Biochemist: The target is a RidA family protein from Streptomyces: MERDAVNPVSWSVGMGFNQGEIVSGHSRTLYISGQTAMSKDGRPEHDGDMAAQLALSVDNVEAVLAEADMSLANLVRLNVYTTDVDLLFQHYGVLSGRLGAAGVAPTTTMLGVNRLAVPGQMVELEGTAVA

The starting antibody Fv, with its heavy chain (HC) and light chain (LC) each numbered sequentially, is: VH: EVQLVESGGGLVQPGGSLRLSCAASGFTLSYYAMTWVRQAPGKGLEWVSVILVKGKTRYADSVKGRFTISRHNSKNTLFLQMNSLRAEDTAVYYCARAFGISSMGVWGQGTTVTVSS VL: DIQMTQSPSSLSASVGDRVTITCRASQSKKKSANWYQQKPGKAPKLLIFATFILATGAPSRFSGSGSGTDFTLTISSLQPEDFATYYCQQGNRNFRLTFGQGTKLEIK

Backbone model:
Amino acid sequence: MERDAVNPVSWSVGMGFNQGEIVSGHSRTLYISGQTAMSKDGRPEHDGDMAAQLALSVDNVEAVLAEADMSLANLVRLNVYTTDVDLLFQHYGVLSGRLGAAGVAPTTTMLGVNRLAVPGQMVELEGTAVA
Amino acid sequence: EVQLVESGGGLVQPGGSLRLSCAASGFTLSYYAMTWVRQAPGKGLEWVSVILVKGKTRYADSVKGRFTISRHNSKNTLFLQMNSLRAEDTAVYYCARAFGISSMGVWGQGTTVTVSS
Amino acid sequence: DIQMTQSPSSLSASVGDRVTITCRASQSKKKSANWYQQKPGKAPKLLIFATFILATGAPSRFSGSGSGTDFTLTISSLQPEDFATYYCQQGNRNFRLTFGQGTKLEIK
Repeated sequence: MERDAVNPVSWSVGMGFNQGEIVSGHSRTLYISGQTAMSKDGRPEHDGDMAAQLALSVDNVEAVLAEADMSLANLVRLNVYTTDVDLLFQHYGVLSGRLGAAGVAPTTTMLGVNRLAVPGQMVELEGTAVA
Repeated sequence: EVQLVESGGGLVQPGGSLRLSCAASGFTLSYYAMTWVRQAPGKGLEWVSVILVKGKTRYADSVKGRFTISRHNSKNTLFLQMNSLRAEDTAVYYCARAFGISSMGVWGQGTTVTVSS
Repeated sequence: DIQMTQSPSSLSASVGDRVTITCRASQSKKKSANWYQQKPGKAPKLLIFATFILATGAPSRFSGSGSGTDFTLTISSLQPEDFATYYCQQGNRNFRLTFGQGTKLEIK
């Protein structure tokens, strides 16, 4: 499997994402449902705490990846949905720190939305991984 | 409300040791990559060390083998253990919280280390 | 290692002037640059990250640009509070960070 970053501009690399990515010769694709700050028991956690919600949402993405024998390094695509873009941006270092530690820069879209499905949840992560 | 407060600076003789502390408040330190940056009197900024979210560490060549970055998550505190100090280590030492991959968005006020005979 | 060379090392300007500070990296690797402002006796403050994205709380008169090895910080209309030292900064793949030597901006 080969992954080739496509960056006609490089500003996004400083934020931890590529403008595009070519994936060639992979054998498996994992589509990851939106992950929020949910406990293993299905309880929403960290009401009012964007940084903790973001950290737990990344943990839940990792748990799905691990079940498929993958890691954050296998992410090629990430969508970030939030009810408060400015607050998420204040805590962006939580996401960039986790992706940076894994050495991965997935193509990324970040959008504000009116609300998420679970009350009190402020951020949701949706991903695609390859191996 | 997000703050970083450094302490532990002082006067030390060459060959001596100091441990710097950086107390974080208003955020959970372990969610972020954390750095030390120093500034010698009248000079520019020099990166010293980083500890990444998963605990991996990196050091500037000038301090590698002499300095150790660490953190204590229950105390929400970052440390820099400085051994075998030299006159050229004299500087104000800042701790900083990473924002992007390599940018530093939150800085402490600095603590002064003076190494002189 | 990447070396960052700022130009000029110092600059005198008047309130209202358009000011440009440049930074050249020793290697072109499709990277970005960050910019910091530091006033005497104070910690640095992030102004620009990812080459041209304005940091939260930074005034809109600051802008960044650049590509390859050449990066620029521009102040569109200099204000009295902008007299400070400015540093460019870049990191490499091994998470080693490098600062430029600084540009001192003084009132004329």

Structural biologist: Every structure and binding effect we discuss is computed rather than measured.

Biochemist: What happens with HC Y31I and LC A50W together?

Structural biologist: This mutant is a far poorer predicted binder, so the starting design remains our reference. There, HC Tyr31 in CDR-H1 covers the target's helical Ala51, Ala52, Ala55 and Val94, while LC Ala50 in CDR-L2 sits against target Trp11 and Gly14. The mutant cannot be placed reliably. Isoleucine may cover too little, or tryptophan may crowd a tight space.

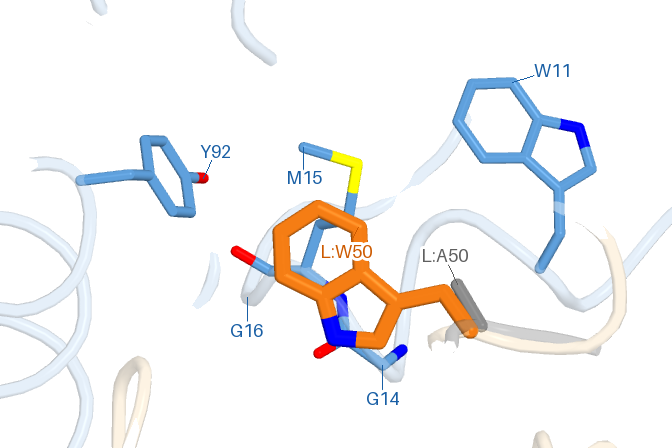
LC A50W, laid onto the earlier pose near target Trp11, Gly14 and Met15, with the old side chain gray, the new one orange and target residues blue. Dashes in these pictures mark polar contacts in a single prediction; only those that persist from model to model count as bonds in the text.

Biochemist: How about HC I101L with LC S32N?

Structural biologist: The pair is expected to hurt badly. In the reference, HC Ile101 in CDR-H3 makes a backbone hydrogen bond with target Gly14 and rests on Gly16, and LC Ser32 in CDR-L1 lies against target Trp11. No dependable pose emerges, and this mutant alone cannot separate the edits.

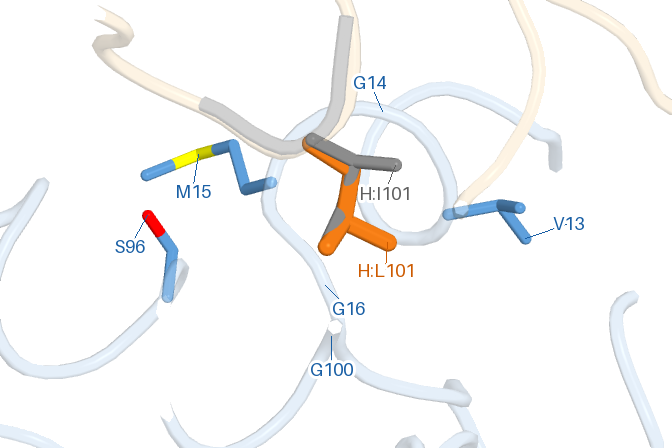
HC I101L near target Gly14, Gly16 and Ser96.

Biochemist: And HC Y31F with HC F99H?

Structural biologist: That is a much poorer predicted binder, with no trustworthy pose. HC Tyr31 loses only its hydroxyl. HC Phe99 in CDR-H3 leans on target Tyr92 in the reference, with its backbone hydrogen-bonded to Ser96. A smaller, more polar histidine might suit that spot less, though either edit could be responsible.

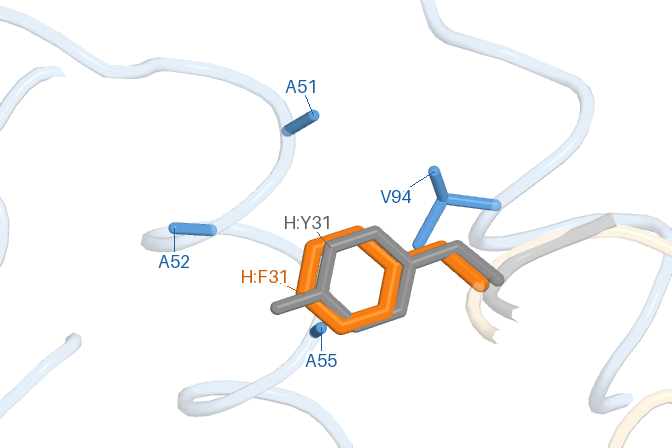
HC Y31F beside target Ala51, Ala52, Ala55 and Val94.

Biochemist: What does LC T51D do?

Structural biologist: It is expected to help, and this mutant becomes the reference. LC Thr51 in CDR-L2 has no consistent contact with the target, whereas the aspartate settles against target Trp11. That added contact may explain the gain, but no salt bridge appears to account for a benefit from the charge.

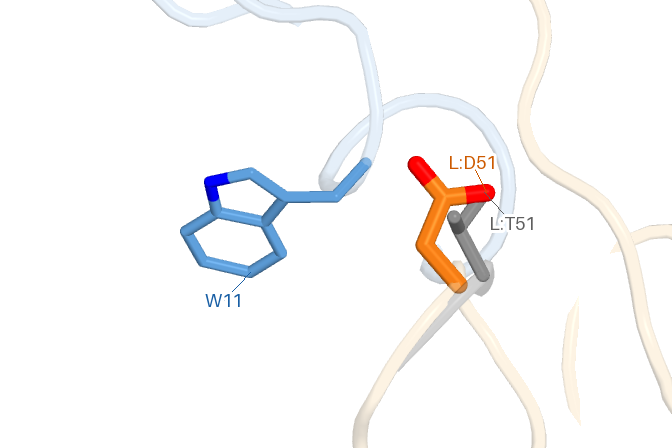
LC T51D beside target Trp11.

Biochemist: What about adding HC Y32R and LC F52Y?

Structural biologist: They are expected to hurt severely. HC Tyr32 in CDR-H1 hydrogen-bonds to target His91 and lies over Gly93 and Val94, while LC Phe52 in CDR-L2 contacts target Trp11. The mutant's placement is uncertain. A flexible, charged arginine seems an awkward substitute for a ring lying on a helix, but the LC edit may contribute.

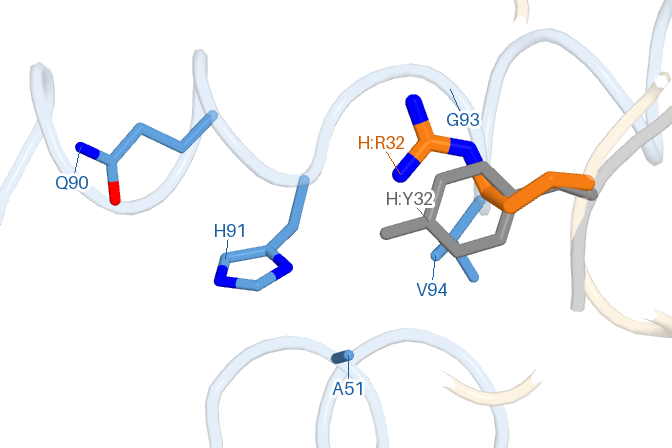
HC Y32R near target His91, Gly93 and Val94.

Biochemist: And HC Y32F alone?

Structural biologist: It gives a poorer predicted binder. The ring still covers target Gly93 and Val94, but without the hydroxyl, the hydrogen bond to His91 disappears. Since this is the only edit, I infer that the position benefits from both parts of tyrosine, the flat ring and its polar tip.

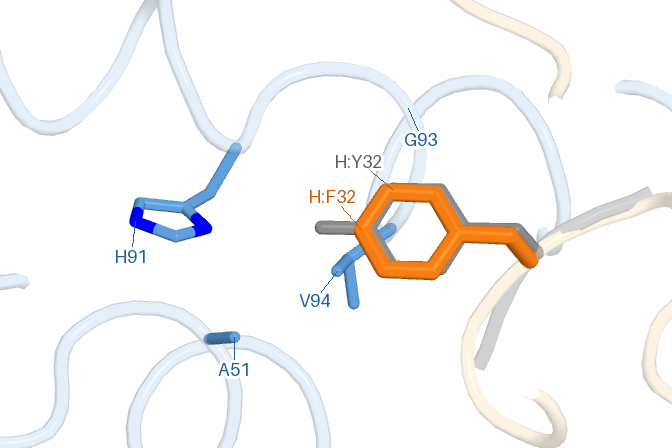
HC Y32F near target His91, Gly93 and Val94.

Biochemist: How does LC F52Y fare alongside LC R93S?

Structural biologist: The combination is expected to hurt. LC Tyr52 keeps the contact with target Trp11. In CDR-L3, LC Arg93 only grazes target Asn18 and Ala105, and the serine grazes target Gly100 instead. LC Asp51 even gains a hydrogen bond to target Ser10, so the contacts do not explain the decline.

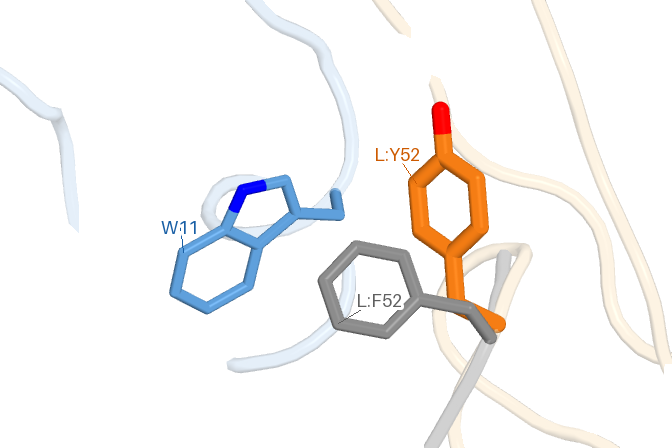
LC F52Y beside target Trp11.

Biochemist: What about LC A50L by itself?

Structural biologist: This mutant is a far poorer predicted binder, with no reliable pose. In the current reference, LC Ala50 nestles against target Trp11 and Met15. Leucine is also nonpolar, so size is the likely trouble: there may be room for little beyond a methyl group. That would fit the tryptophan mutant too.

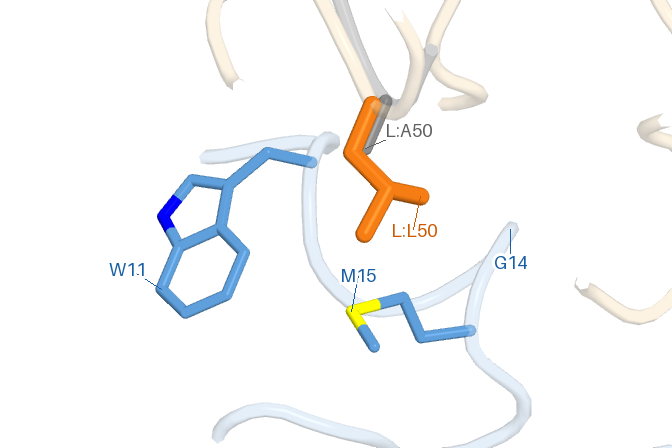
LC A50L near target Trp11, Gly14 and Met15.

Biochemist: Suppose LC F52Y is paired with LC F95W?

Structural biologist: That is expected to hurt greatly. LC Phe52 contacts target Trp11, and LC Phe95 in CDR-L3 rests on target Gly100, where a ring can approach the backbone closely. The mutant has no clear placement. Tryptophan may be too broad there, but LC F52Y appears only in poorer predicted binders, so it is also suspect.

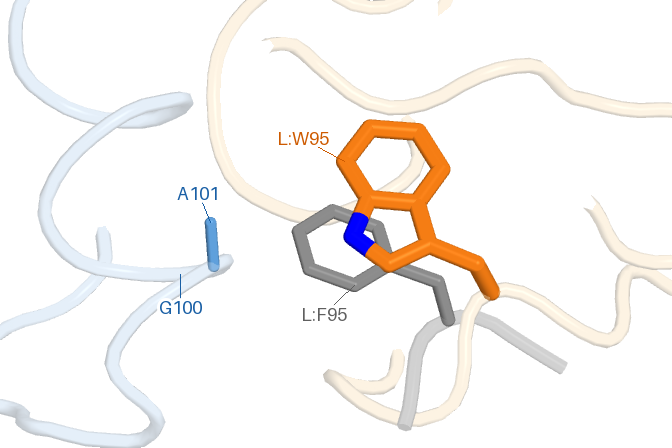
LC F95W near target Gly100 and Ala101.

Biochemist: What does HC I101L do on its own?

Structural biologist: Predicted binding is about the same, and the reference stands. Leucine keeps the backbone hydrogen bond with target Gly14 and the contact with Gly16, while giving up isoleucine's packing against Gly14 and Ser96. This tolerance suggests LC S32N was the main problem in their earlier pairing, although the reference has changed since.

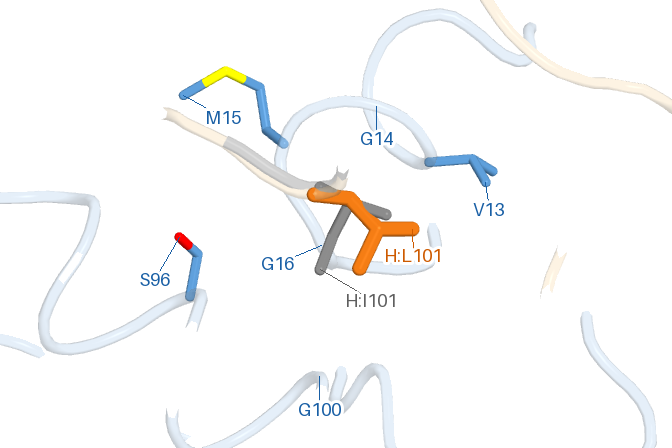
HC I101L near target Gly14, Gly16 and Ser96.

Biochemist: And LC S32N with LC F49W?

Structural biologist: Together they make a much poorer predicted binder. LC Ser32 touches target Trp11 and hydrogen-bonds to the Gly14 backbone; asparagine instead contacts Ser10 and bonds to its backbone. In the framework, LC Phe49 touches target Met15, and tryptophan adds Gly14. LC Asp51 gains a bond to target Ser10, but HC Phe99 loses target Tyr92 and LC Ala50 loses target Met15. The larger side chains may be nudging the antibody out of its close fit.

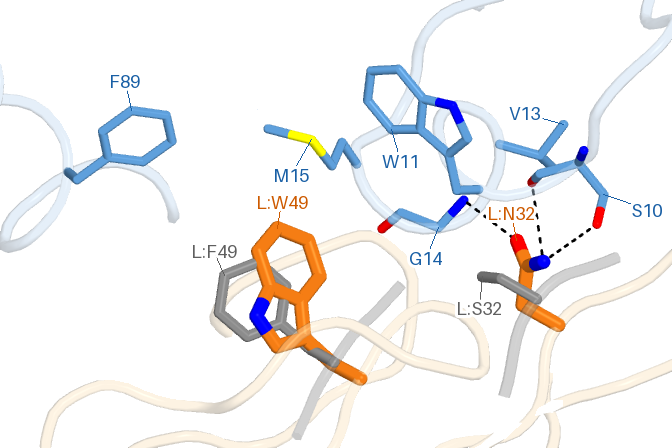
LC S32N and LC F49W near target Ser10, Trp11, Gly14 and Met15.

Biochemist: What about HC G100T with LC K31M?

Structural biologist: They are expected to help greatly, and both enter the reference. HC Gly100 in CDR-H3 hardly reaches the target. Threonine hydrogen-bonds to the target's Gly14 backbone and packs against Met15 and Tyr92, which suits a side chain with both a hydroxyl and a methyl. In CDR-L1, LC Lys31 has a backbone hydrogen bond to target Ser10, whereas methionine makes a nonpolar contact with Val13. HC Ile101 loses its bond to target Gly14, and LC Ile53 leaves target Trp11. The new contacts apparently outweigh those losses, though I cannot divide the credit.

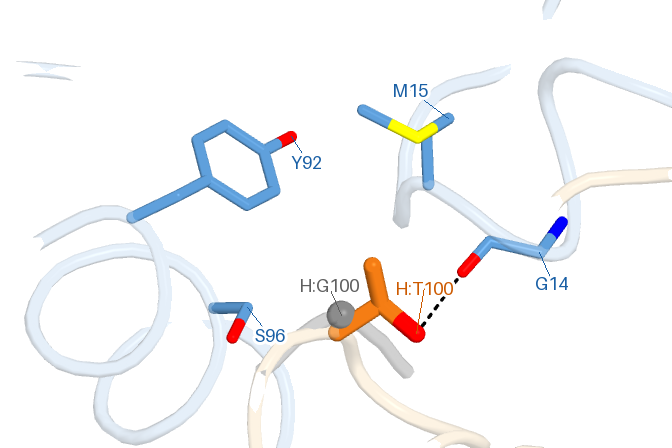
HC G100T among target Gly14, Met15, Tyr92 and Ser96.

Biochemist: How do HC F99S and LC A50M fare?

Structural biologist: The result is a far poorer predicted binder, lacking a credible pose. HC Phe99 now contacts target Phe89, with its backbone bonded to Gly93 and Ser96. Serine could keep backbone bonds but cannot supply aromatic packing. Methionine also adds bulk where LC Ala50 meets target Trp11 and Met15, so either edit could be enough.

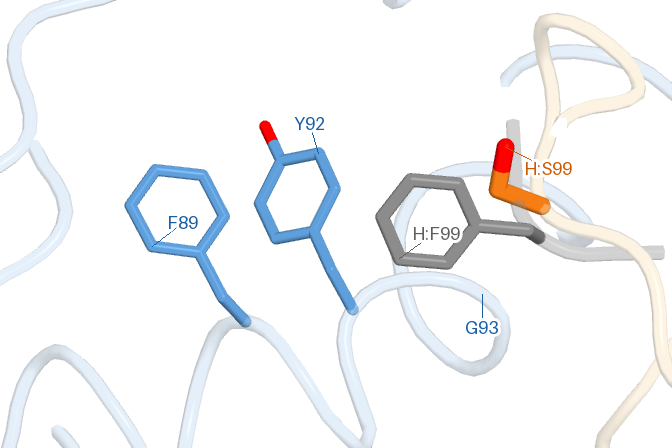
HC F99S near target Phe89, Tyr92 and Gly93.

Biochemist: And HC V53Y with HC T100S?

Structural biologist: This pair is expected to hurt. HC Val53 in CDR-H2 touches target Gly97 and Arg98; tyrosine keeps Arg98 and hydrogen-bonds to it, but loses Gly97. HC Ser100 retains the bond to target Gly14 without threonine's packing on Met15 and Tyr92. Elsewhere, HC Phe99 gains target Met15, HC Ile101 loses target Gly16, and HC Lys54 moves away from the like-charged target Arg98. The missing methyl is a plausible cause, but it is not tested alone.

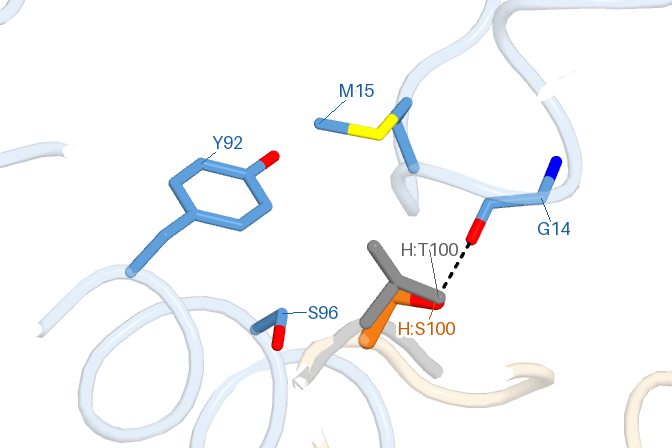
HC T100S among target Gly14, Met15, Tyr92 and Ser96.

Biochemist: What happens with HC A98F and LC I53M?

Structural biologist: The mutant is a better predicted binder and becomes the reference. HC residue 98 in CDR-H3 only brushes target Gly93 before and after, and LC residue 53 in CDR-L2 has no lasting contact either way. LC Asp51 gains a hydrogen bond to target Ser10, while LC Ser32 loses its bond to target Gly14. These contacts leave the gain unexplained, though loop shape could play a part.

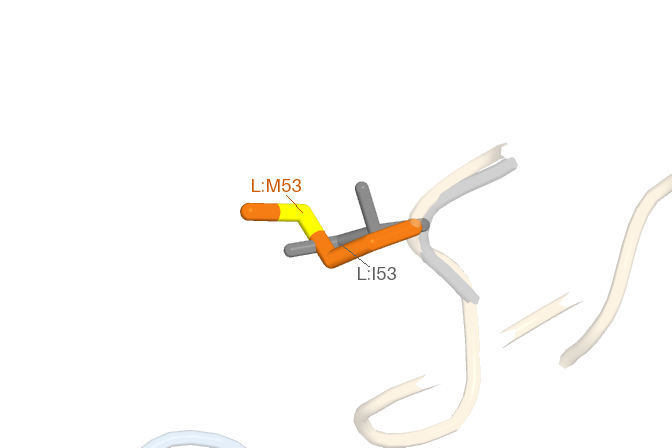
LC I53M, with no target residue close enough to be drawn.

Biochemist: What about HC I101V with HC S102T?

Structural biologist: Predicted binding is essentially unchanged, so neither edit is kept. Valine touches target Gly14, Gly16 and Ser96 just as HC Ile101 does, and its CDR-H3 neighbor only skims target Gly14 as either serine or threonine. Isoleucine's extra carbon seems dispensable.

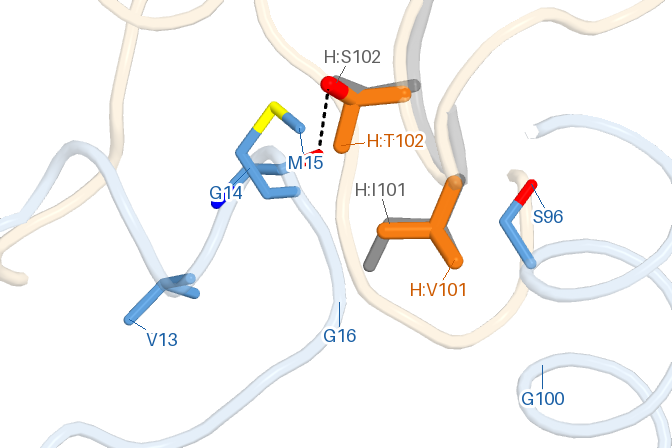
HC I101V and HC S102T near target Gly14, Gly16 and Ser96.

Biochemist: Which design comes out best overall?

Structural biologist: The one carrying HC A98F and G100T with LC K31M, T51D and I53M. It is a far better predicted binder than the start, with a confidently modelled interface. Its sequence is: VH: EVQLVESGGGLVQPGGSLRLSCAASGFTLSYYAMTWVRQAPGKGLEWVSVILVKGKTRYADSVKGRFTISRHNSKNTLFLQMNSLRAEDTAVYYCARFFTISSMGVWGQGTTVTVSS VL: DIQMTQSPSSLSASVGDRVTITCRASQSKKMSANWYQQKPGKAPKLLIFADFMLATGAPSRFSGSGSGTDFTLTISSLQPEDFATYYCQQGNRNFRLTFGQGTKLEIK

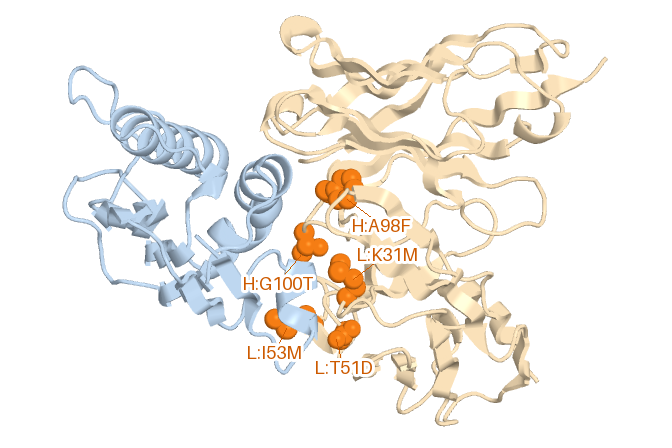
The whole final complex, with the target pale blue, the binder pale orange and side chains that differ from the start as orange spheres.

Biochemist: So what does this target want from a binder?

Structural biologist: The predictions favor a close, largely nonpolar fit on two helical stretches of the target. Around target Ser10 to Met15, they favor small residues at LC 32 and 50, phenylalanines at LC 49 and 52, and aspartate at LC 51, which reaches Trp11 and Ser10. Along target Phe89 to Ala101, the favored design uses HC Tyr31, Tyr32, Val53 and Phe99 with LC Phe95, and the HC Tyr32 hydroxyl appears to matter for reaching His91.

HC Thr100 bridges the two stretches with a hydrogen bond and nonpolar packing. It arrives in the largest predicted gain together with LC Met31, which contacts target Val13. HC 101 is more forgiving, accepting isoleucine, leucine or valine.

The clearest things to avoid are bulk at LC 50 and loss of the hydroxyl at HC 32. From paired edits only, the predictions also argue against asparagine at LC 32, tyrosine at LC 52, tryptophan at LC 49 or 95, and replacing HC Tyr31 or Phe99.